Residue replacements in a minibinder against a thioredoxin domain-containing protein

The target is a thioredoxin domain-containing protein from Bacteroidales.

Target sequence: MKPIKLFYQARCPFCKRAFNYIDELKKRPVYKDIVIETIEETEHPDIADQYDYYYVPTFYIADEKVHEGGIYPNEVEAIFKKALVQE

Starting binder sequence: RLKYKDLSKEQQLEIFKEFLEDMPTFARRVAARIGGGAETILKNLTPKERKYFVDWANDFVDENLN

Predicted complex (target, then binder):
């Protein structure tokens, strides 16, 4: 699978909801092995500054931004499916 | 139930200042584009930026004032 990177801010309610959706989806066998590199933007500003985003949560697959801002469960699942597809 | 739009202007600005502290990437980008203090930034947000903030602010109000 391609790597998933998630930029977030710890106190952001949009990010808290995204993590809940991720946790629920990963209970399913098809998604249990999904690996997400999570980057808290206040703890790692030097990493976050290298990426062109405004709104958290923001998801990248490899270096391609695939979602920016609040997110719904079906959109998180779409990201997982995209990351699992071979190049 | 209170919503952000129902608050006084003073409370609205205070919540926006809290938002800017909590969202440093957003804050850096709007400050670079708009400049000035928090009140000037709040007045000059784009519709998309304003919606993002207002959604955050309504969650803040629900947790802290309702």
């Amino acid at each position: 699978m391609k790597p998933i990177k998630l930029f977030y801010q710890a106190r952001c309610p949009f990010c808290k909801r995204a993590f809940n959706y991720i946790d629920e989806l990963k209970k399913r066998p098809v998604y249990k092995d999904i690996v997400i590199e999570t980057i808290e933007e206040t703890e790692h500003p030097d990493i976050a500054d290298q990426y062109d985003y405004y709104y958290v949560p923001t998801f990248y697959i490899a270096d391609e931004k695939v979602h920016e801002g609040g997110i719904y469960p079906n959109e998180v699942e779409a990201i997982f499916k995209k990351a699992l597809v071979q190049e | 139930r209170l919503k952000y739009k129902d608050l006084s202007k003073e409370q609205q600005l205070e919540i926006f200042k809290e938002f800017l502290e909590d969202m440093p990437t957003f804050a850096r980008r709007v400050a670079a584009r708009i400049g000035g203090g928090a009140e000037t930034i709040l007045k000059n947000l784009t519709p998309k930026e304003r919606k993002y903030f207002v959604d955050w602010a309504n969650d803040f109000v629900d947790e802290n004032l309702n």

All structures and binding effects described here are computed, and none has been measured.

The first step, M23F+D59Y, is predicted to enhance affinity. In the binder's loop, F23 lies against target C12 and V56 as methionine did. In helix 4, Y59 trades a salt bridge with target R17 for a hydrogen bond and touches target F14 as well as P13. Added aromatic packing may explain the gain, and both replacements are kept.

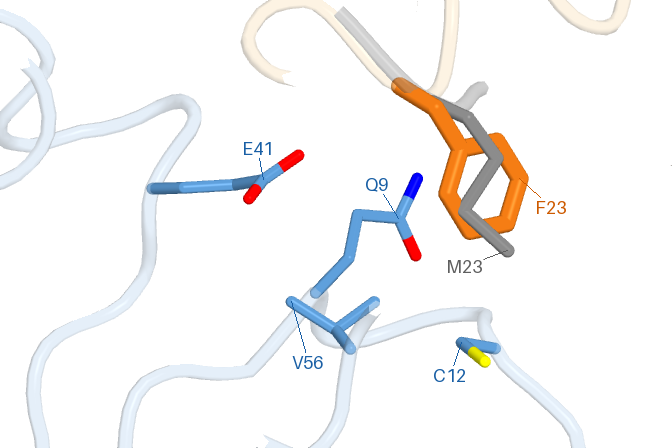
M23F near target Q9, C12, E41 and V56, with the old side chain gray, the new one orange and target residues blue. Only one of the repeated predictions is pictured each time, with dashes for its possible hydrogen bonds; only those that persist from model to model count as bonds in the text.

Under F26V+Y59R, predicted binding is far worse than for the current lead. The variant cannot be placed reliably on the target. It removes the rings that met target Y55, P13 and F14, and may set a positive charge beside target R17.

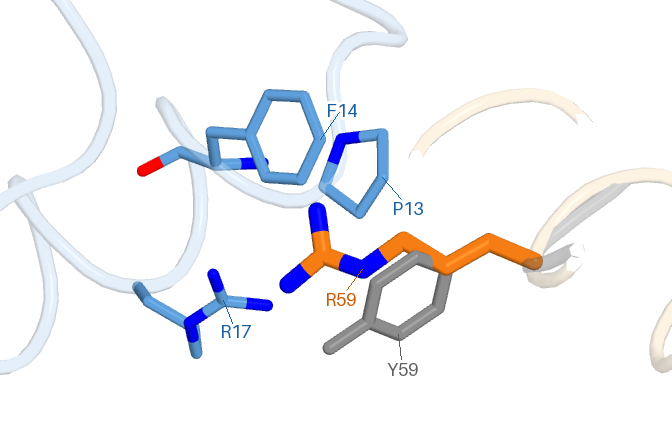
Y59R laid onto the earlier design's pose, with target P13, F14 and R17.

The binder with F23L+Y59F is predicted to fall far short of the current lead. No dependable binding geometry emerges. Leucine may fit target C12 and V56 less well, and phenylalanine lacks the hydroxyl available to target R17.

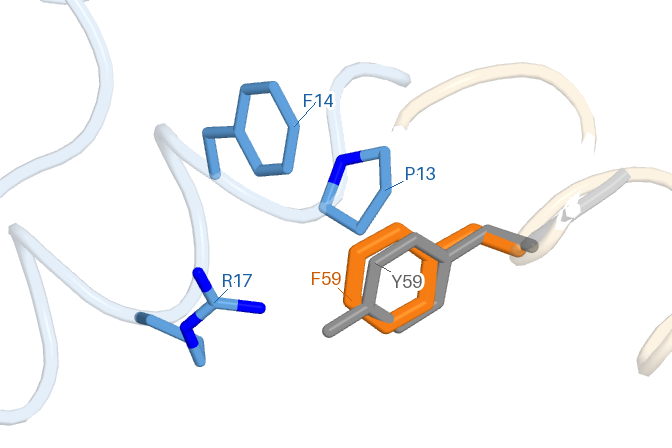
Y59F beside target P13, F14 and R17.

T46S+E49S improves predicted binding. Loop position 46, previously without lasting contact, now grazes target Y55. In helix 4, S49 hydrogen-bonds to that tyrosine, where glutamate only rested against it, so a small polar group may fit better. Binder R29 also gains a bond to the backbone of target D49, and binder V30 reaches target Y54. Both serines are carried forward.

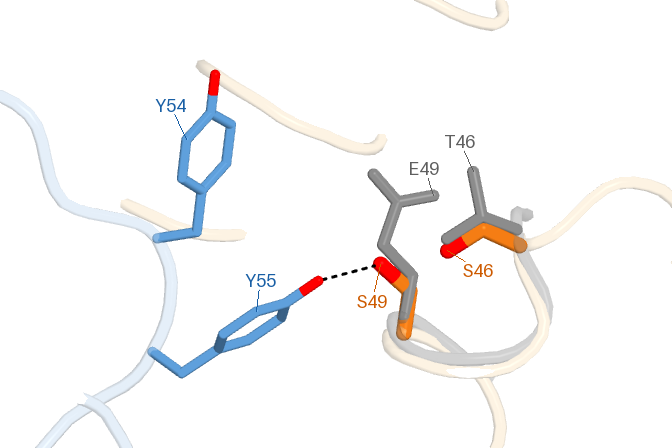
E49S and T46S with target Y54 and Y55.

Next is S49L+W56F, which hurts predicted binding badly. L49 gives up the hydrogen bond to target Y55 and leans on target Y54. Further along helix 4, tryptophan covered target P13 and F14, whereas the smaller F56 only skims F14 and Y55. Either loss could be responsible.

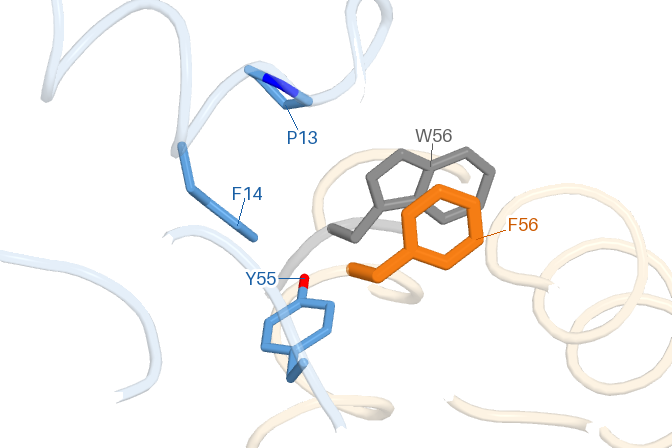
W56F with target P13, F14 and Y55.

Given F23Y+Y59E, the binder is expected to bind far worse. Y23 still meets target C12 and V56, though its hydroxyl may be unwelcome on this nonpolar patch. E59 forms a salt bridge with target R17 but leaves target F14, and binder R29 loses its salt bridge with target D52.

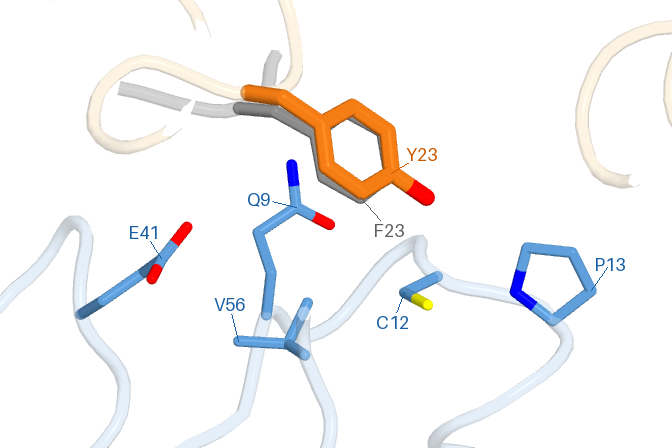
F23Y among target Q9, C12, P13, E41 and V56.

D22Q+V30F is predicted to reduce affinity sharply. In helix 1, Q22 keeps the backbone hydrogen bond to target Q9 but cannot pair charges with target R11. In helix 2, the bulkier F30 contacts target Y54 as valine did. Binder P24, T25 and R29 all lose interactions, suggesting that this helix shifts.

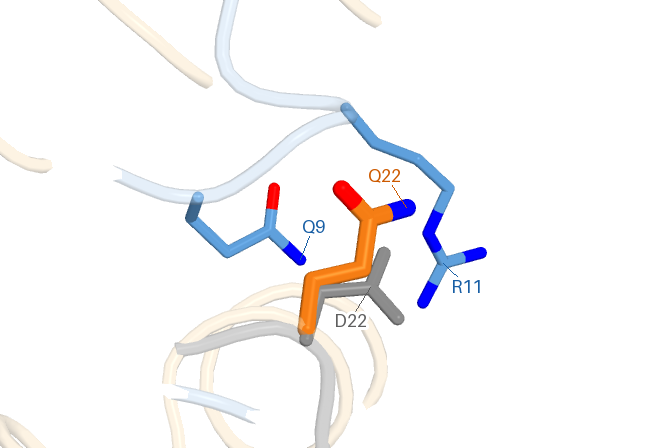
D22Q with target Q9 and R11.

Under F23H+P24T, modelled binding is worse. T24, in helix 2, adds hydrogen bonds to target E41 and T42, where proline only packed. However, the more polar H23 retains target V56 without C12, and binder Y59 loses its bond to target R17. The new hydrogen bonds apparently do not compensate.

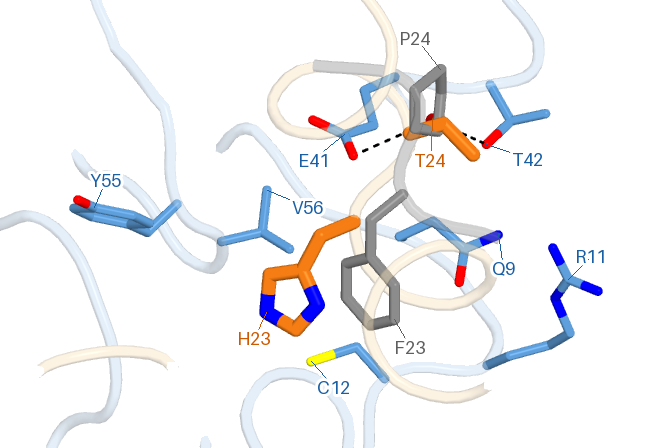
F23H and P24T with target residues including C12, E41, T42 and V56.

The binder with F23M+Y59D underperforms the current lead in the prediction. Both positions revert to their starting residues: M23 touches target C12 but loses V56, and D59 regains the salt bridge with target R17 while leaving F14. This agrees with the first step, again without separating the two positions.

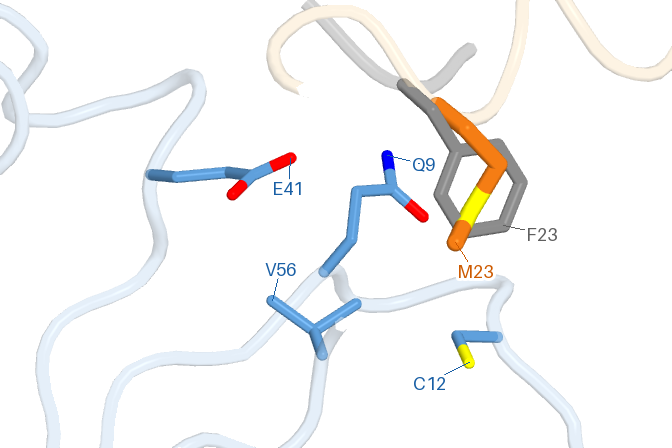
F23M near target Q9, C12, E41 and V56.

D22L+T25I leaves predicted binding about the same. L22 exchanges the salt bridge with target R11 for simple packing, so that charge pair seems dispensable here. In helix 2, I25 replaces hydrogen bonds to target E41 and Y53 with packing across E41, A48 and Y53. The effects may be small or may cancel, and neither replacement is adopted at this step.

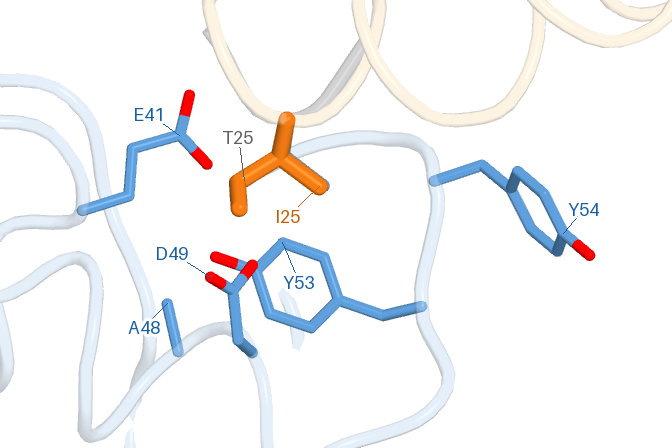
T25I with target E41, A48, D49, Y53 and Y54.

The next step, P24N+K48F, greatly weakens predicted binding. N24 stays against target E41 and T42 and adds a backbone hydrogen bond to E41, while F48 in helix 4 meets target Y55 as lysine did. These contacts do not explain the decline, although proline's rigidity may matter for helix 2.

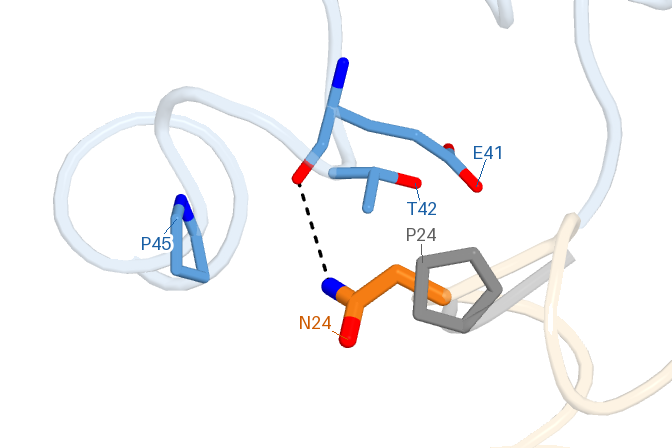
P24N beside target E41, T42 and P45.

If the binder receives T25I+I41L, it is expected to bind better. I25 again sheds threonine's hydrogen bonds, now spreading over target E41, A48, D49 and Y53, and binder R29 moves its salt bridge from target D52 to D49. Binder position 41, in helix 3, has no persistent target contact before or after, so any contribution is probably indirect. Both replacements enter the current lead, though neither can be credited alone.

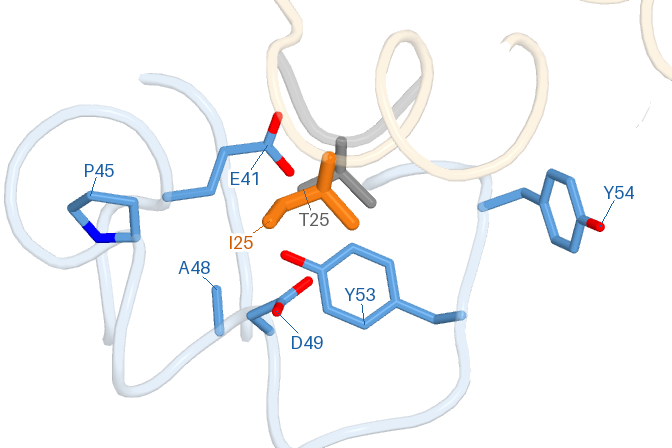
T25I with target E41, P45, A48, D49, Y53 and Y54.

For I25V+F26Y, the prediction is a large loss of affinity. The shorter V25 no longer reaches target A48 or D49, and binder R28 and R29 lose interactions with that aspartate. Y26 remains on target Y55. Reduced coverage or a poorly accommodated hydroxyl could account for the result.

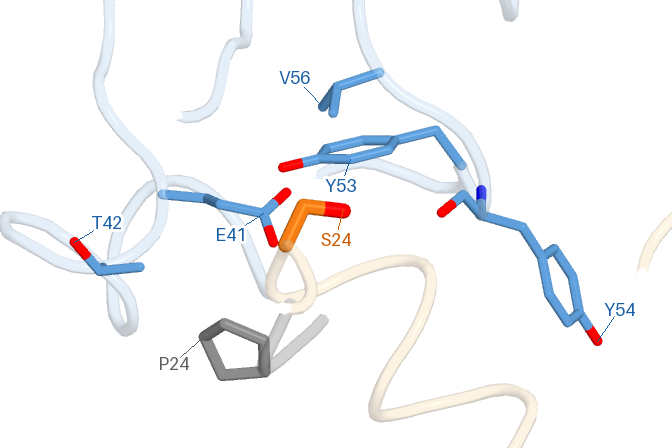
P24S laid onto the earlier design's pose, with target E41, T42, Y53, Y54 and V56.

That paragraph's successor in the figures, P24S+Y52V, is the step made just before I25V+F26Y, from the same lead, and its predicted binding is also far worse. No trustworthy complex emerges. Serine removes the proline that rested on target E41 and T42, while valine in helix 4 removes the tyrosine that lay against target F14 and Y55 and bonded to the V56 backbone.

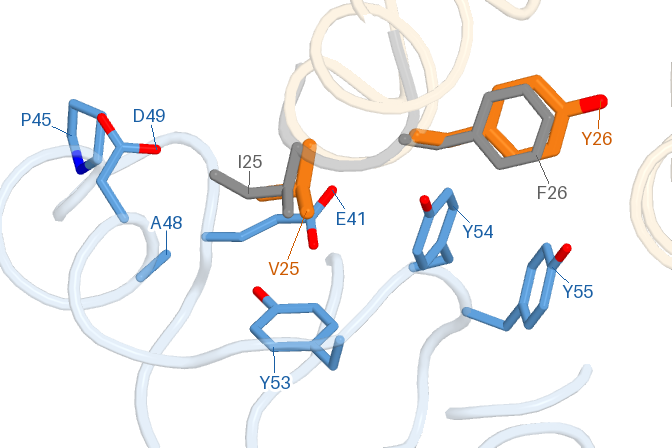
I25V and F26Y with target residues including A48, D49, Y53 and Y55.

The binder with D22Y+R33K is predicted to trail the current lead by a wide margin. Y22 keeps the backbone bond to target Q9 and adds packing and a backbone bond with target R11. In helix 2, K33 touches target Y54 without arginine's hydrogen bond. Binder I25, R28 and R29 also lose interactions with target D49, suggesting a less well seated helix.

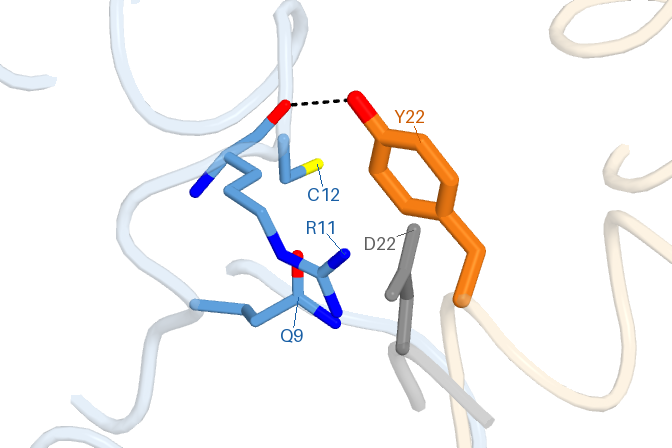
D22Y near target Q9, R11 and C12.

R29L+Y52F severely impairs predicted binding, and the variant has no reliable placement. Leucine in helix 2 cannot reproduce arginine's bonds to the backbone of target D49, Y51 and Y53, or its salt bridge with D49. Phenylalanine lacks the hydroxyl for the target V56 backbone. Either loss may remove an anchor.

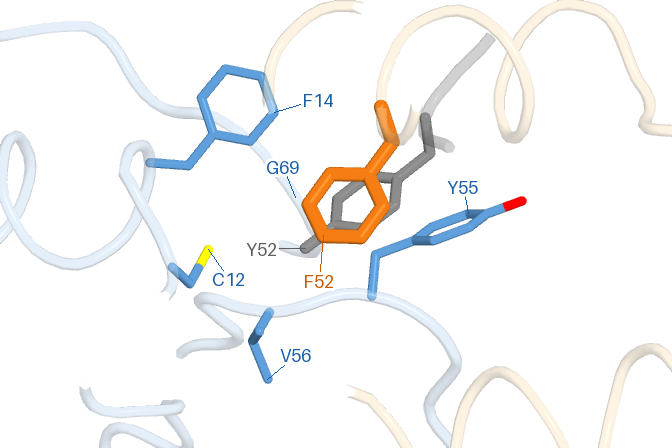
Y52F with target C12, F14, Y55, V56 and G69.

Next comes F23H+Y52W, which hurts modelled binding greatly. Where F23 sat against target Q9, C12 and V56, H23 only brushes C12, E41 and V56. W52 contacts target F14, Y55 and V56 but loses the backbone hydrogen bond, for which a larger ring may be no substitute.

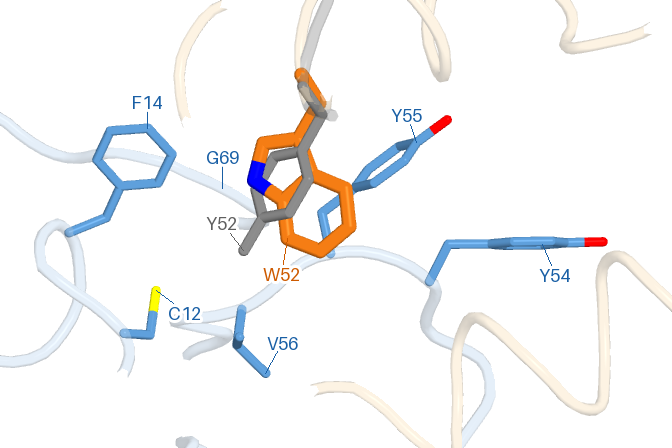
Y52W with target C12, F14, Y54, Y55, V56 and G69.

Given I25R+R29K, the binder is expected to bind worse. K29 retains only packing against target Y54. R25 takes over much of the former arginine's role, bonding to the backbone of target A48, Y51 and Y53 and pairing with D49. This may soften the loss, but the current lead stands.

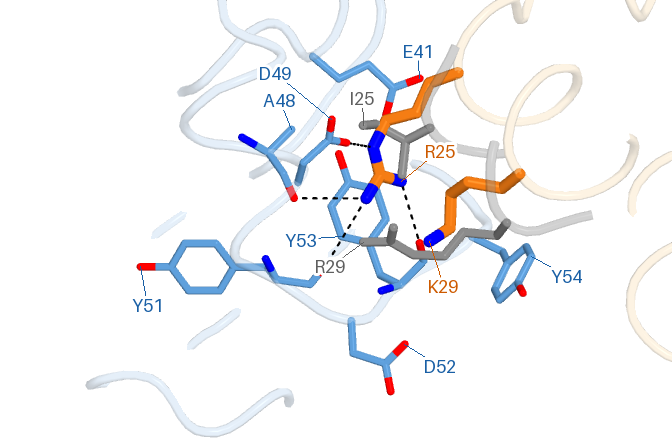
I25R and R29K with target residues including A48, D49, Y51, Y53 and Y54.

The best design carries M23F+T25I+I41L+T46S+E49S+D59Y. It is predicted to bind far better than the start, and its interface is modelled with confidence.

Final binder sequence: RLKYKDLSKEQQLEIFKEFLEDFPIFARRVAARIGGGAETLLKNLSPKSRKYFVDWANYFVDENLN

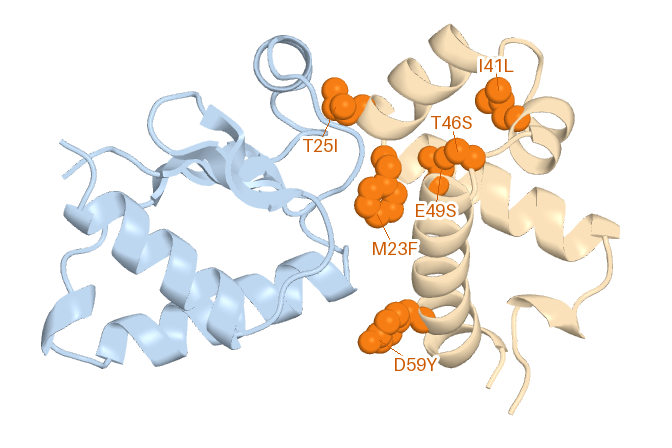
The final complex, with the target pale blue, the binder pale orange and side chains that differ from the start as orange spheres.

The predictions favor aromatic coverage of the target's nonpolar surface: binder F23 on target C12 and V56, F26 on target Y55, and W56 and Y59 on target P13 and F14. Tyrosine suits binder positions 52 and 59, apparently because it combines packing with hydrogen bonds to the target V56 backbone and R17, respectively. In binder helix 2, the favored residues are a rigid P24 against target E41 and T42, a hydrophobic I25 reaching target A48 and D49, R29 bonded to the target backbone, and V30 and R33 at target Y54. A small polar S49 complements target Y55.

Because replacements come in pairs, warnings about single positions remain inferences. The predictions disfavor combinations that put polar rings at binder position 23, charges at 59, bulky rings at 30 or 48, or smaller side chains at 26 or 56, as well as those that replace binder P24, R29, R33 or Y52.